A helical surface that mixes exposed hydrophobic side chains with numerous arginines poses a double problem: a binder must cover the nonpolar groups while leaving the charged ones paired or solvated. The target here is a group II intron maturase-specific domain-containing protein from Bacillota, possibly a single domain of it. Every structure and every effect on binding described below is computed, not measured.

The target sequence is: MNRYITGWVGYFRIAAAKSHCETLDQWIRRRLRMCLWKQWKRVRTRYRELRALGVPEHFVHMMANSRRGPWEMSRNLNNALDTRYFQAQGLVSMLECYLAFR

The starting design, a minibinder that meets the target with two helices, is: SPSRAEKRERLLNNFLKQRKMFKEDAADFEEDVEELEESGELSEEEEKEIEEIKEFFAKVGKAFKSFGEILKEDFAND

Computed backbone of the complex, before any changes:
């Protein structure tokens, strides 16, 4: 009985930790997308960077000319500035850190 | 190779750094919202966007709190 209950608690702690780490990683990436969008102040710079990321041309036009704030654009940038992009930039994942500890 | 104590310290330091940045971002957002509300110029679409951002900050805040409790318990049991 006690080993079964302990196994259940251990499983739920790991699942909860994983879920929270994933949420934190999402926040970190979204924050960085906002920072990048703010750094790309000129429409010309936004065209260049979006094209370099492989964004389809009509989306490049729509995004580079958008008057929406960094928060809304962060959602639009999700596919172009994805997990793989940030990993290549050296971003440390909260989930990877936790799993390496455990 | 890193020891268990070194891995724990790296995890805690990264967590604390991200929590600090989150608190700063949340405070900046609250200031921005306060200025916008005082202006009285918010559209219905802008009010919806503000609410979505509030919900995102609330979700992340819960994640920081919950994960912090998990780390506290894991370190106490080691």
């Amino acid at each position: 009985m006690n080993r079964y209950i302990t196994g259940w608690v251990g499983y739920f702690r790991i699942a909860a930790a994983k879920s929270h780490c994933e949420t934190l990683d999402q926040w970190i990436r979204r924050r960085l997308r906002m920072c990048l969008w703010k750094q790309w102040k000129r429409v010309r710079t936004r065209y260049r960077e979006l094209r370099a990321l492989g964004v389809p041309e009509h989306f490049v036009h729509m995004m580079a000319n958008s008057r929406r704030g960094p928060w809304e654009m962060s959602r639009n940038l999700n596919n172009a500035l994805d997990t793989r992009y940030f990993q290549a930039q050296g971003l440390v994942s909260m989930l990877e850190c936790y799993l390496a500890f455990r | 190779s890193p020891s268990r104590a070194e891995k724990r310290e790296r995890l805690l330091n990264n967590f604390l750094k991200q929590r600090k940045m989150f608190k700063e971002d949340a405070a900046d957002f609250e200031e921005d919202v306060e200025e916008l509300e005082e202006s009285g110029e918010l559209s219905e679409e802008e009010e919806k966007e503000i609410e979505e951002i509030k919900e995102f900050f609330a979700k992340v805040g819960k994640a920081f709190k919950s994960f912090g409790e998990i780390l506290k318990e894991d370190f106490a049991n080691d």

Each variant is made from the best design so far, and mutations always refer to the binder.

Mutating arginine 8 to lysine and alanine 63 to serine gives a better predicted binder. On the first helix, Lys8 rests against target Phe101 as the arginine does. On the second, Ser63 keeps the alanine's contacts with target His20, Thr23 and Leu24 and adds a hydrogen bond to His20. A small hydroxyl plausibly suits this partly polar patch, although neither mutation is tested alone. Both are carried forward.

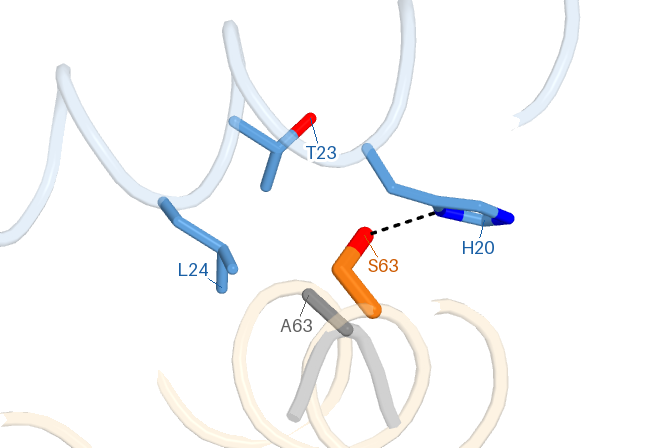
Alanine 63 to serine, with the old side chain in gray, the new one in orange and target His20, Thr23 and Leu24 in blue. Only one of the repeated predictions is pictured each time, with dashes for its possible hydrogen bonds; the description keeps to bonds found in a majority of the models.

The variant with phenylalanine 22 to methionine and glutamate 73 to aspartate underperforms in silico. Binder Phe22 lies against target Trp27, whereas Met22 finds no lasting partner, and the neighbouring Met21 also leaves that ring. Asp73 preserves the salt bridge to target Arg13. Poorer coverage of the tryptophan may contribute to the loss, and the pair is discarded.

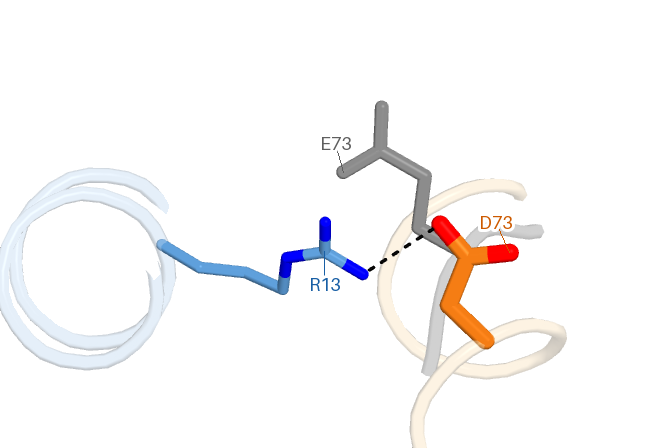
Glutamate 73 to aspartate, beside target Arg13.

Changing aspartate 25 to tyrosine produces a large predicted loss. In the first helix, Asp25 touches target Arg31 and Trp71 and forms a salt bridge with the arginine. The variant cannot be placed reliably on the target, so its contacts are unknown. A bulky, neutral ring may fit poorly where a small carboxylate meets a cation, and the mutation is dropped.

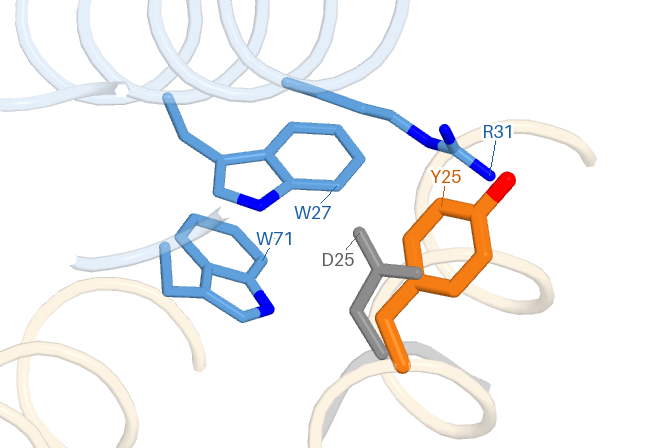
Aspartate 25 to tyrosine, overlaid on the earlier design's pose, with target Trp27, Arg31 and Trp71.

With asparagine 14 to tyrosine and aspartate 25 to glutamate, the design is superior by the score. Whereas Asn14 reaches only target Met94, Tyr14 extends across target Ile28, Ser93, Met94 and Cys97 and hydrogen bonds to the backbone of Val92. Glu25 lies against target Trp27 and Arg31, without the former salt bridge or Trp71 contact. Broader burial at position 14 may outweigh those losses, but the mutations cannot be credited separately. Both enter the best design so far.

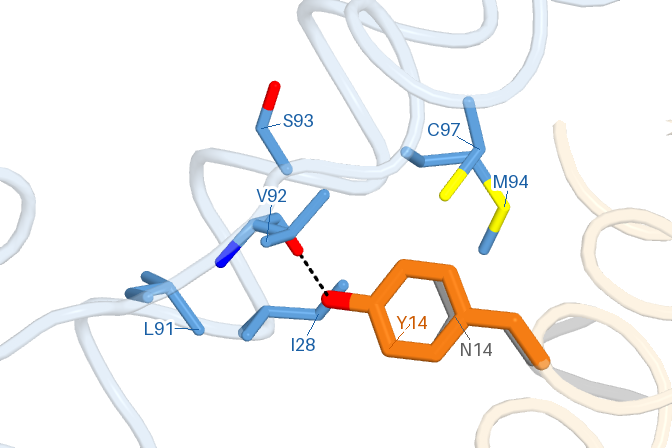
Asparagine 14 to tyrosine, among target Ile28, Val92, Ser93, Met94 and Cys97.

Together, arginine 4 to valine and phenylalanine 64 to aspartate are predicted to diminish binding greatly. Arg4 normally touches target Phe101 and hydrogen bonds to its backbone, while Phe64 covers target Leu24 and Trp27. The variant has no dependable modelled orientation and is rejected. Valine lacks a side-chain donor, and aspartate would bring charge onto a nonpolar surface, so either mutation could be responsible.

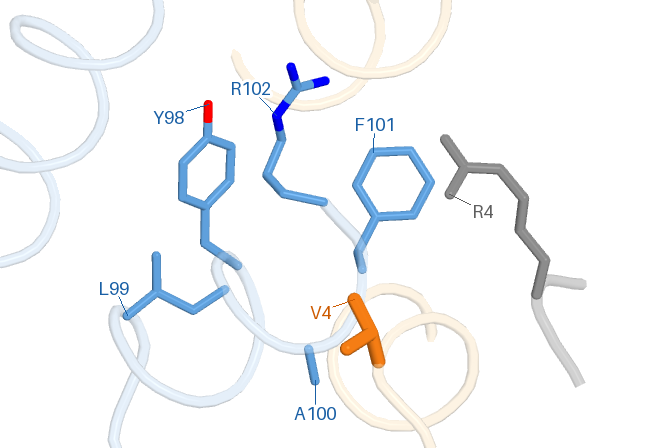
Arginine 4 to valine, overlaid on the earlier design's pose, with target Tyr98 through Arg102.

Mutation of lysine 7 to arginine leaves predicted binding about the same. Either residue touches target Ala100 and hydrogen bonds to its backbone, although the arginine gives up contact with target Phe101. Both long, cationic donors appear adequate here, and Lys7 stays.

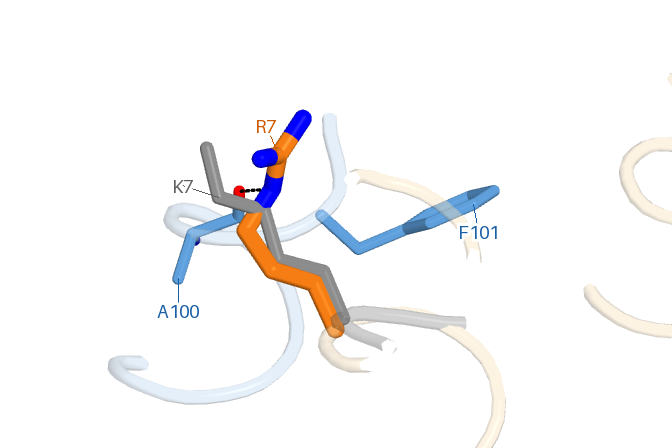
Lysine 7 to arginine, beside target Ala100 and Phe101.

Combining arginine 10 to phenylalanine with glutamate 73 to aspartate makes little difference in silico. Phe10 keeps the contact with target Cys97 and adds Val92, while binder Tyr14 exchanges target Ser93 and Cys97 for Val92. Asp73 still pairs with target Arg13. The new ring seems to redistribute packing more than extend it, and neither mutation is kept.

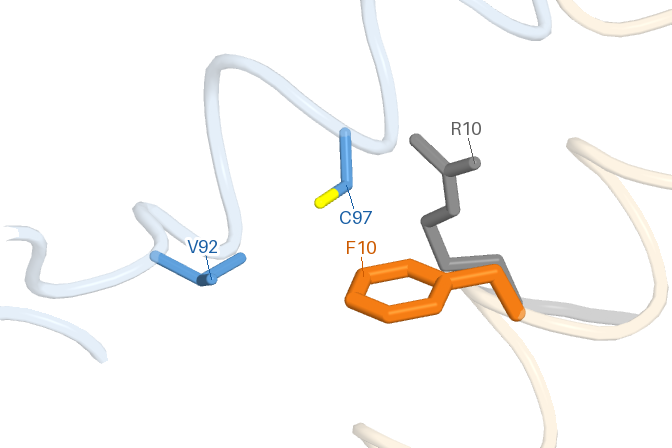
Arginine 10 to phenylalanine, beside target Val92 and Cys97.

Changing isoleucine 53 to arginine yields a large predicted gain. Both side chains lie against target Trp71 from the second helix. Elsewhere, binder Glu45 gains a salt bridge to target Arg68, and target Trp27 gains a contact from binder Gln18 and a hydrogen bond from Glu25. A guanidinium group beside an indole could form a cation–π interaction, and it might also offset the binder's nearby glutamates, though the contacts establish neither explanation. Arg53 is carried forward.

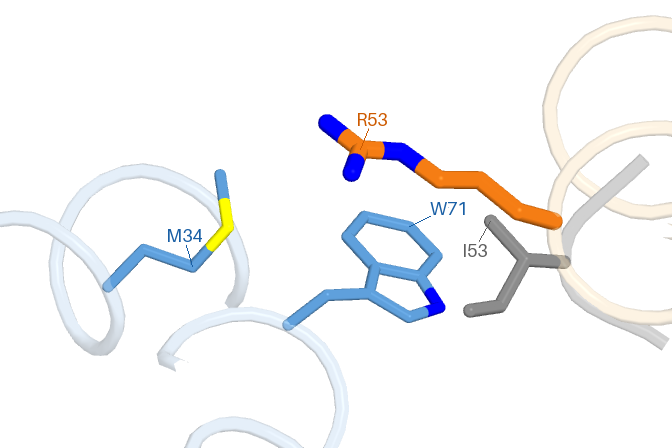
Isoleucine 53 to arginine, with target Met34 and Trp71.

The variant bearing methionine 21 to valine and glutamate 73 to aspartate is comparable by the score. Val21 retains the contact with target Arg31 and adds Trp27, while binder Glu25 loses its hydrogen bond to that tryptophan. The shorter acid at position 73 now only grazes target Arg13. These shifts may be minor or may cancel, and the variant is set aside.

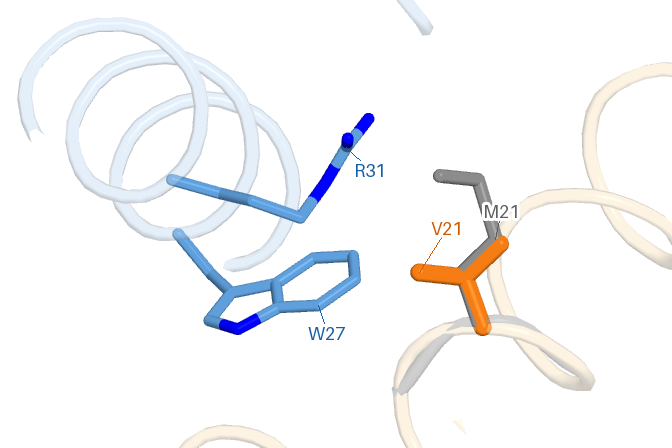
Methionine 21 to valine, beside target Trp27 and Arg31.

Mutating arginine 53 to isoleucine and glutamate 73 to asparagine gives a much poorer predicted binder. Ile53 still touches target Trp71, but neutral Asn73 loses the salt bridge to target Arg13. Binder Glu45 also loses its pairing with target Arg68, and binder Glu52 its polar links to target Arg30 and Trp71. Undoing the earlier gain at position 53 probably accounts for much of this, although Asn73 may contribute. Neither is retained.

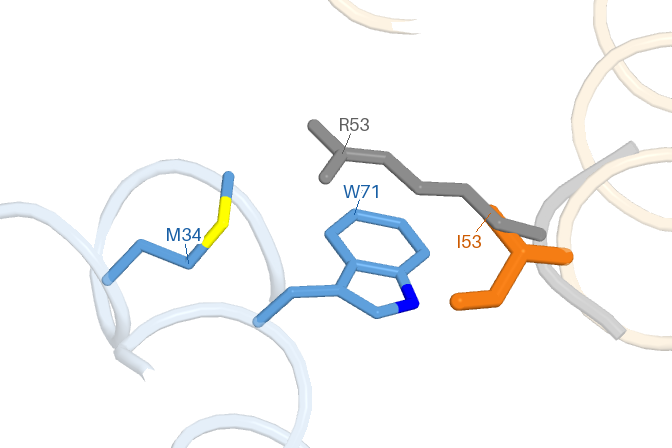
Arginine 53 to isoleucine, with target Met34 and Trp71.

Phenylalanine 67 to leucine, paired with aspartate 74 to glutamate, brings no clear predicted change. Phe67 spans target Ala17, His20, Cys21, Leu24, Met94 and Tyr98, of which leucine reaches only Ala17 and Cys21. Binder Phe15 and Leu71 take up target Leu24 and Tyr98, respectively, perhaps in compensation. Glu74 keeps the salt bridge to target Arg102, loses that to Arg13 and hydrogen bonds to Tyr98. The best design so far stands.

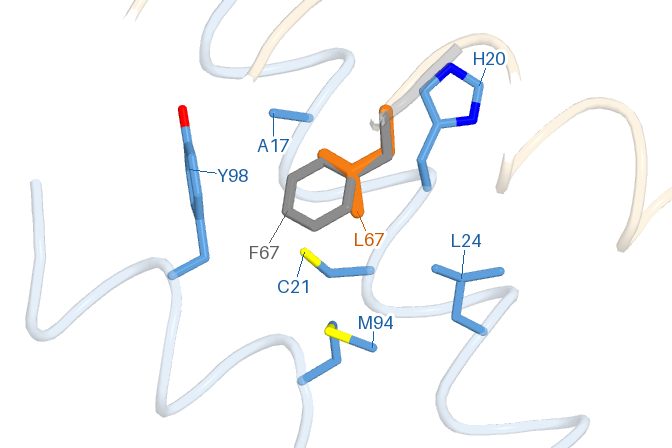
Phenylalanine 67 to leucine, among target Ala17, His20, Cys21, Leu24, Met94 and Tyr98.

With tyrosine 14 to arginine and phenylalanine 64 to leucine, the design is far inferior by the score. The mutations remove the rings that cover the target around Met94 and around Leu24 and Trp27, and the resulting complex is too uncertain to interpret. Charge on the former patch or reduced bulk on the latter could explain the loss. Both aromatic residues stay.

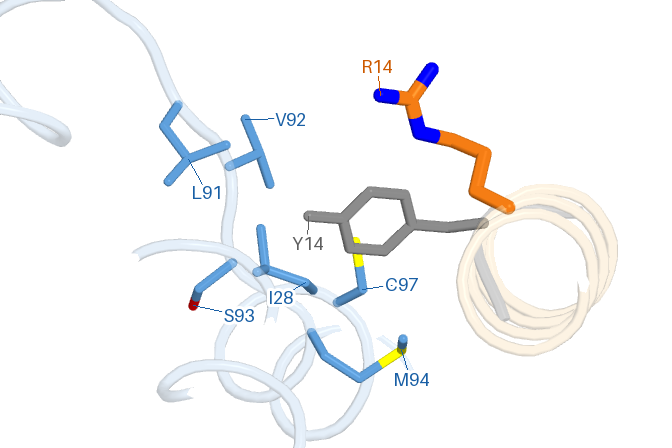
Tyrosine 14 to arginine, overlaid on the earlier design's pose, with target Ile28, Val92, Ser93, Met94 and Cys97.

Phenylalanine 67 to isoleucine gives a roughly equivalent predicted binder. Ile67 holds target Ala17, His20, Cys21 and Leu24 but falls short of Met94 and Tyr98. Binder Phe15 again picks up target Leu24, and binder Glu49 pairs with target Arg75. An aliphatic side chain apparently suffices in this pocket, though it is not adopted.

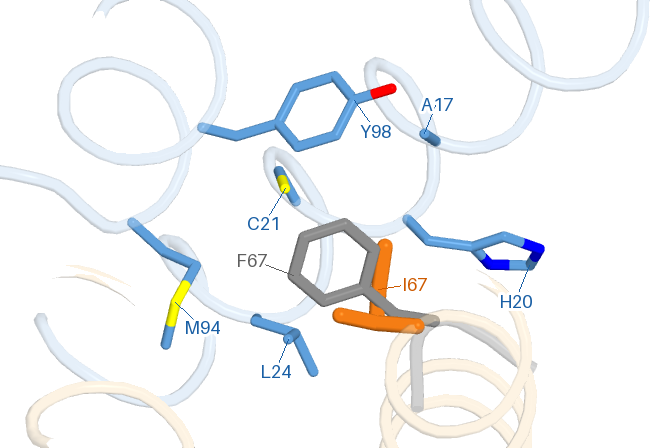
Phenylalanine 67 to isoleucine, among target Ala17, His20, Cys21, Leu24, Met94 and Tyr98.

Made alone, phenylalanine 22 to methionine is about neutral in silico and is not kept. Here Met22 maintains the contact with target Trp27, although binder Glu25 loses its hydrogen bond there, and binder Phe56 and Phe57 leave target Gln26 and Trp71, respectively. Methionine by itself therefore does not explain the earlier loss alongside Asp73, which may depend on the combination.

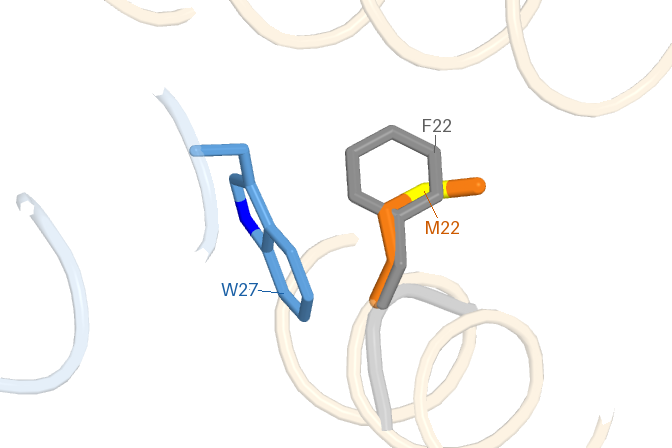
Phenylalanine 22 to methionine, beside target Trp27.

Combining phenylalanine 67 to isoleucine with phenylalanine 75 to tyrosine is predicted neither to boost nor to diminish binding appreciably. Ile67 now meets only target Ala17, His20 and Cys21. Tyr75 loses the contact with target Phe101, and binder Arg4 no longer bonds to that residue's backbone, while binder Ser66 gains a hydrogen bond to target His20. The lost contacts seem replaceable, but the variant is not carried forward.

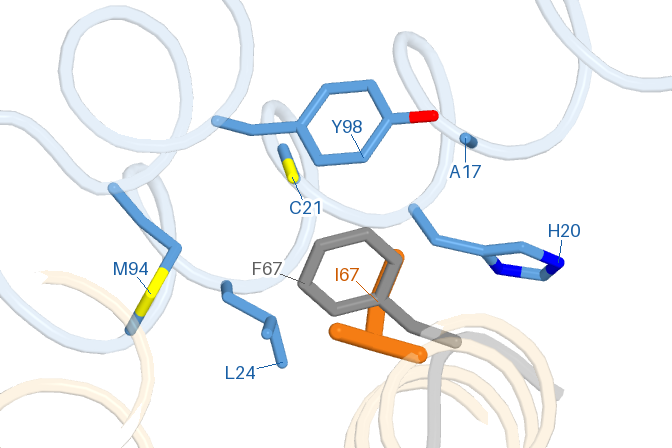
Phenylalanine 67 to isoleucine in the paired variant, with target Ala17, His20, Cys21, Leu24, Met94 and Tyr98.

Mutating tyrosine 14 to isoleucine leaves the design about level by the score. Ile14 retains target Met94 and Cys97 but gives up Ile28, Ser93 and the hydrogen bond to Val92, suggesting that nonpolar coverage is enough. The salt bridge from binder Glu45 to target Arg68 and the hydrogen bond from binder Glu25 to target Trp27 also disappear, so they are unlikely to explain the benefit of Arg53 by themselves. Tyr14 remains.

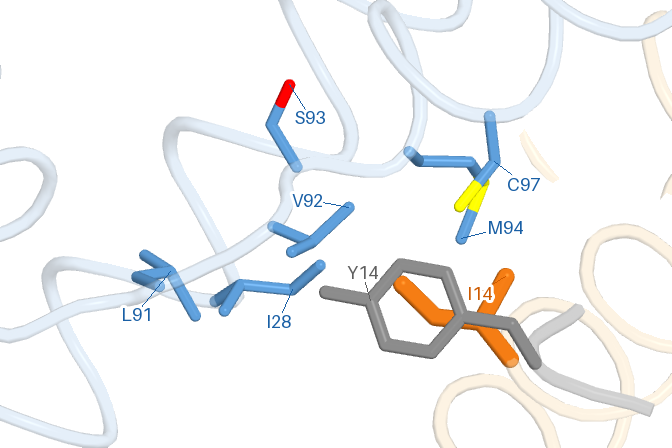
Tyrosine 14 to isoleucine, among target Ile28, Val92, Ser93, Met94 and Cys97.

The variant with glutamate 52 to arginine and arginine 53 to isoleucine underperforms severely in silico. Glu52 forms a salt bridge with target Arg30 and a hydrogen bond with Trp71, whereas Arg52 places positive charge near target Arg75. Ile53 still touches the tryptophan. Repulsion may compound the removal of Arg53, and an arginine one position earlier appears to be no substitute. The pair is rejected.

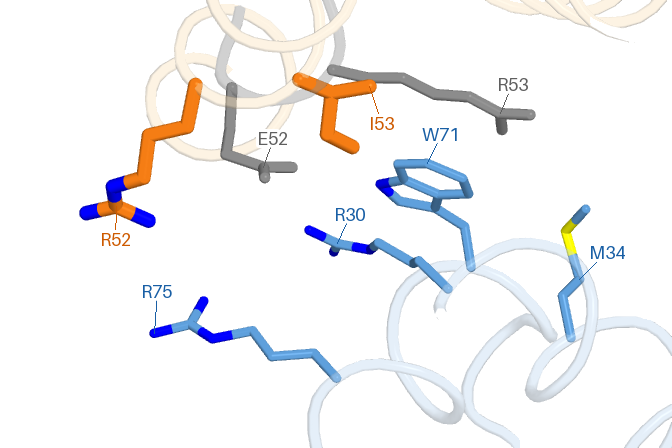
Glutamate 52 to arginine and arginine 53 to isoleucine, with target Arg30, Met34, Trp71 and Arg75.

The best design overall carries Lys8, Tyr14, Glu25, Arg53 and Ser63. It is a far better predicted binder than the starting design, and its interface is modelled with confidence.

Its sequence is: SPSRAEKKERLLNYFLKQRKMFKEEAADFEEDVEELEESGELSEEEEKEIEERKEFFAKVGKSFKSFGEILKEDFAND

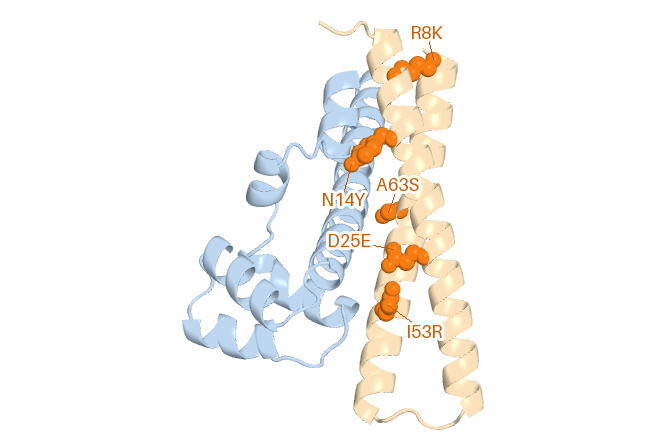
The final complex, with the target in pale blue, the binder in pale orange and side chains that differ from the start as orange spheres.

The predictions favor a hydrophobic binding face bordered by well-placed charges. Binder Phe22, Phe56, Val60 and Phe64 surround target Trp27, while binder Leu11, Tyr14, Phe15 and Phe67 cover the target's Met94, Cys97 and Tyr98 region. Position 14 accepts tyrosine or isoleucine, position 22 phenylalanine or methionine, and position 67 an aromatic or sizeable aliphatic residue. The clearest single preference is for arginine over isoleucine at position 53, against target Trp71. The favored design also has serine at 63 beside target His20, a cationic donor at 7 for the target backbone, and acids at 52, 73 and 74 facing target arginines, although the serine and these acids are never tested in isolation.

The predictions disfavor tyrosine in place of the acid at position 25. On the weaker evidence of paired mutations, they also argue against arginine at 14 or 52, valine at 4, and aspartate or leucine in place of Phe64.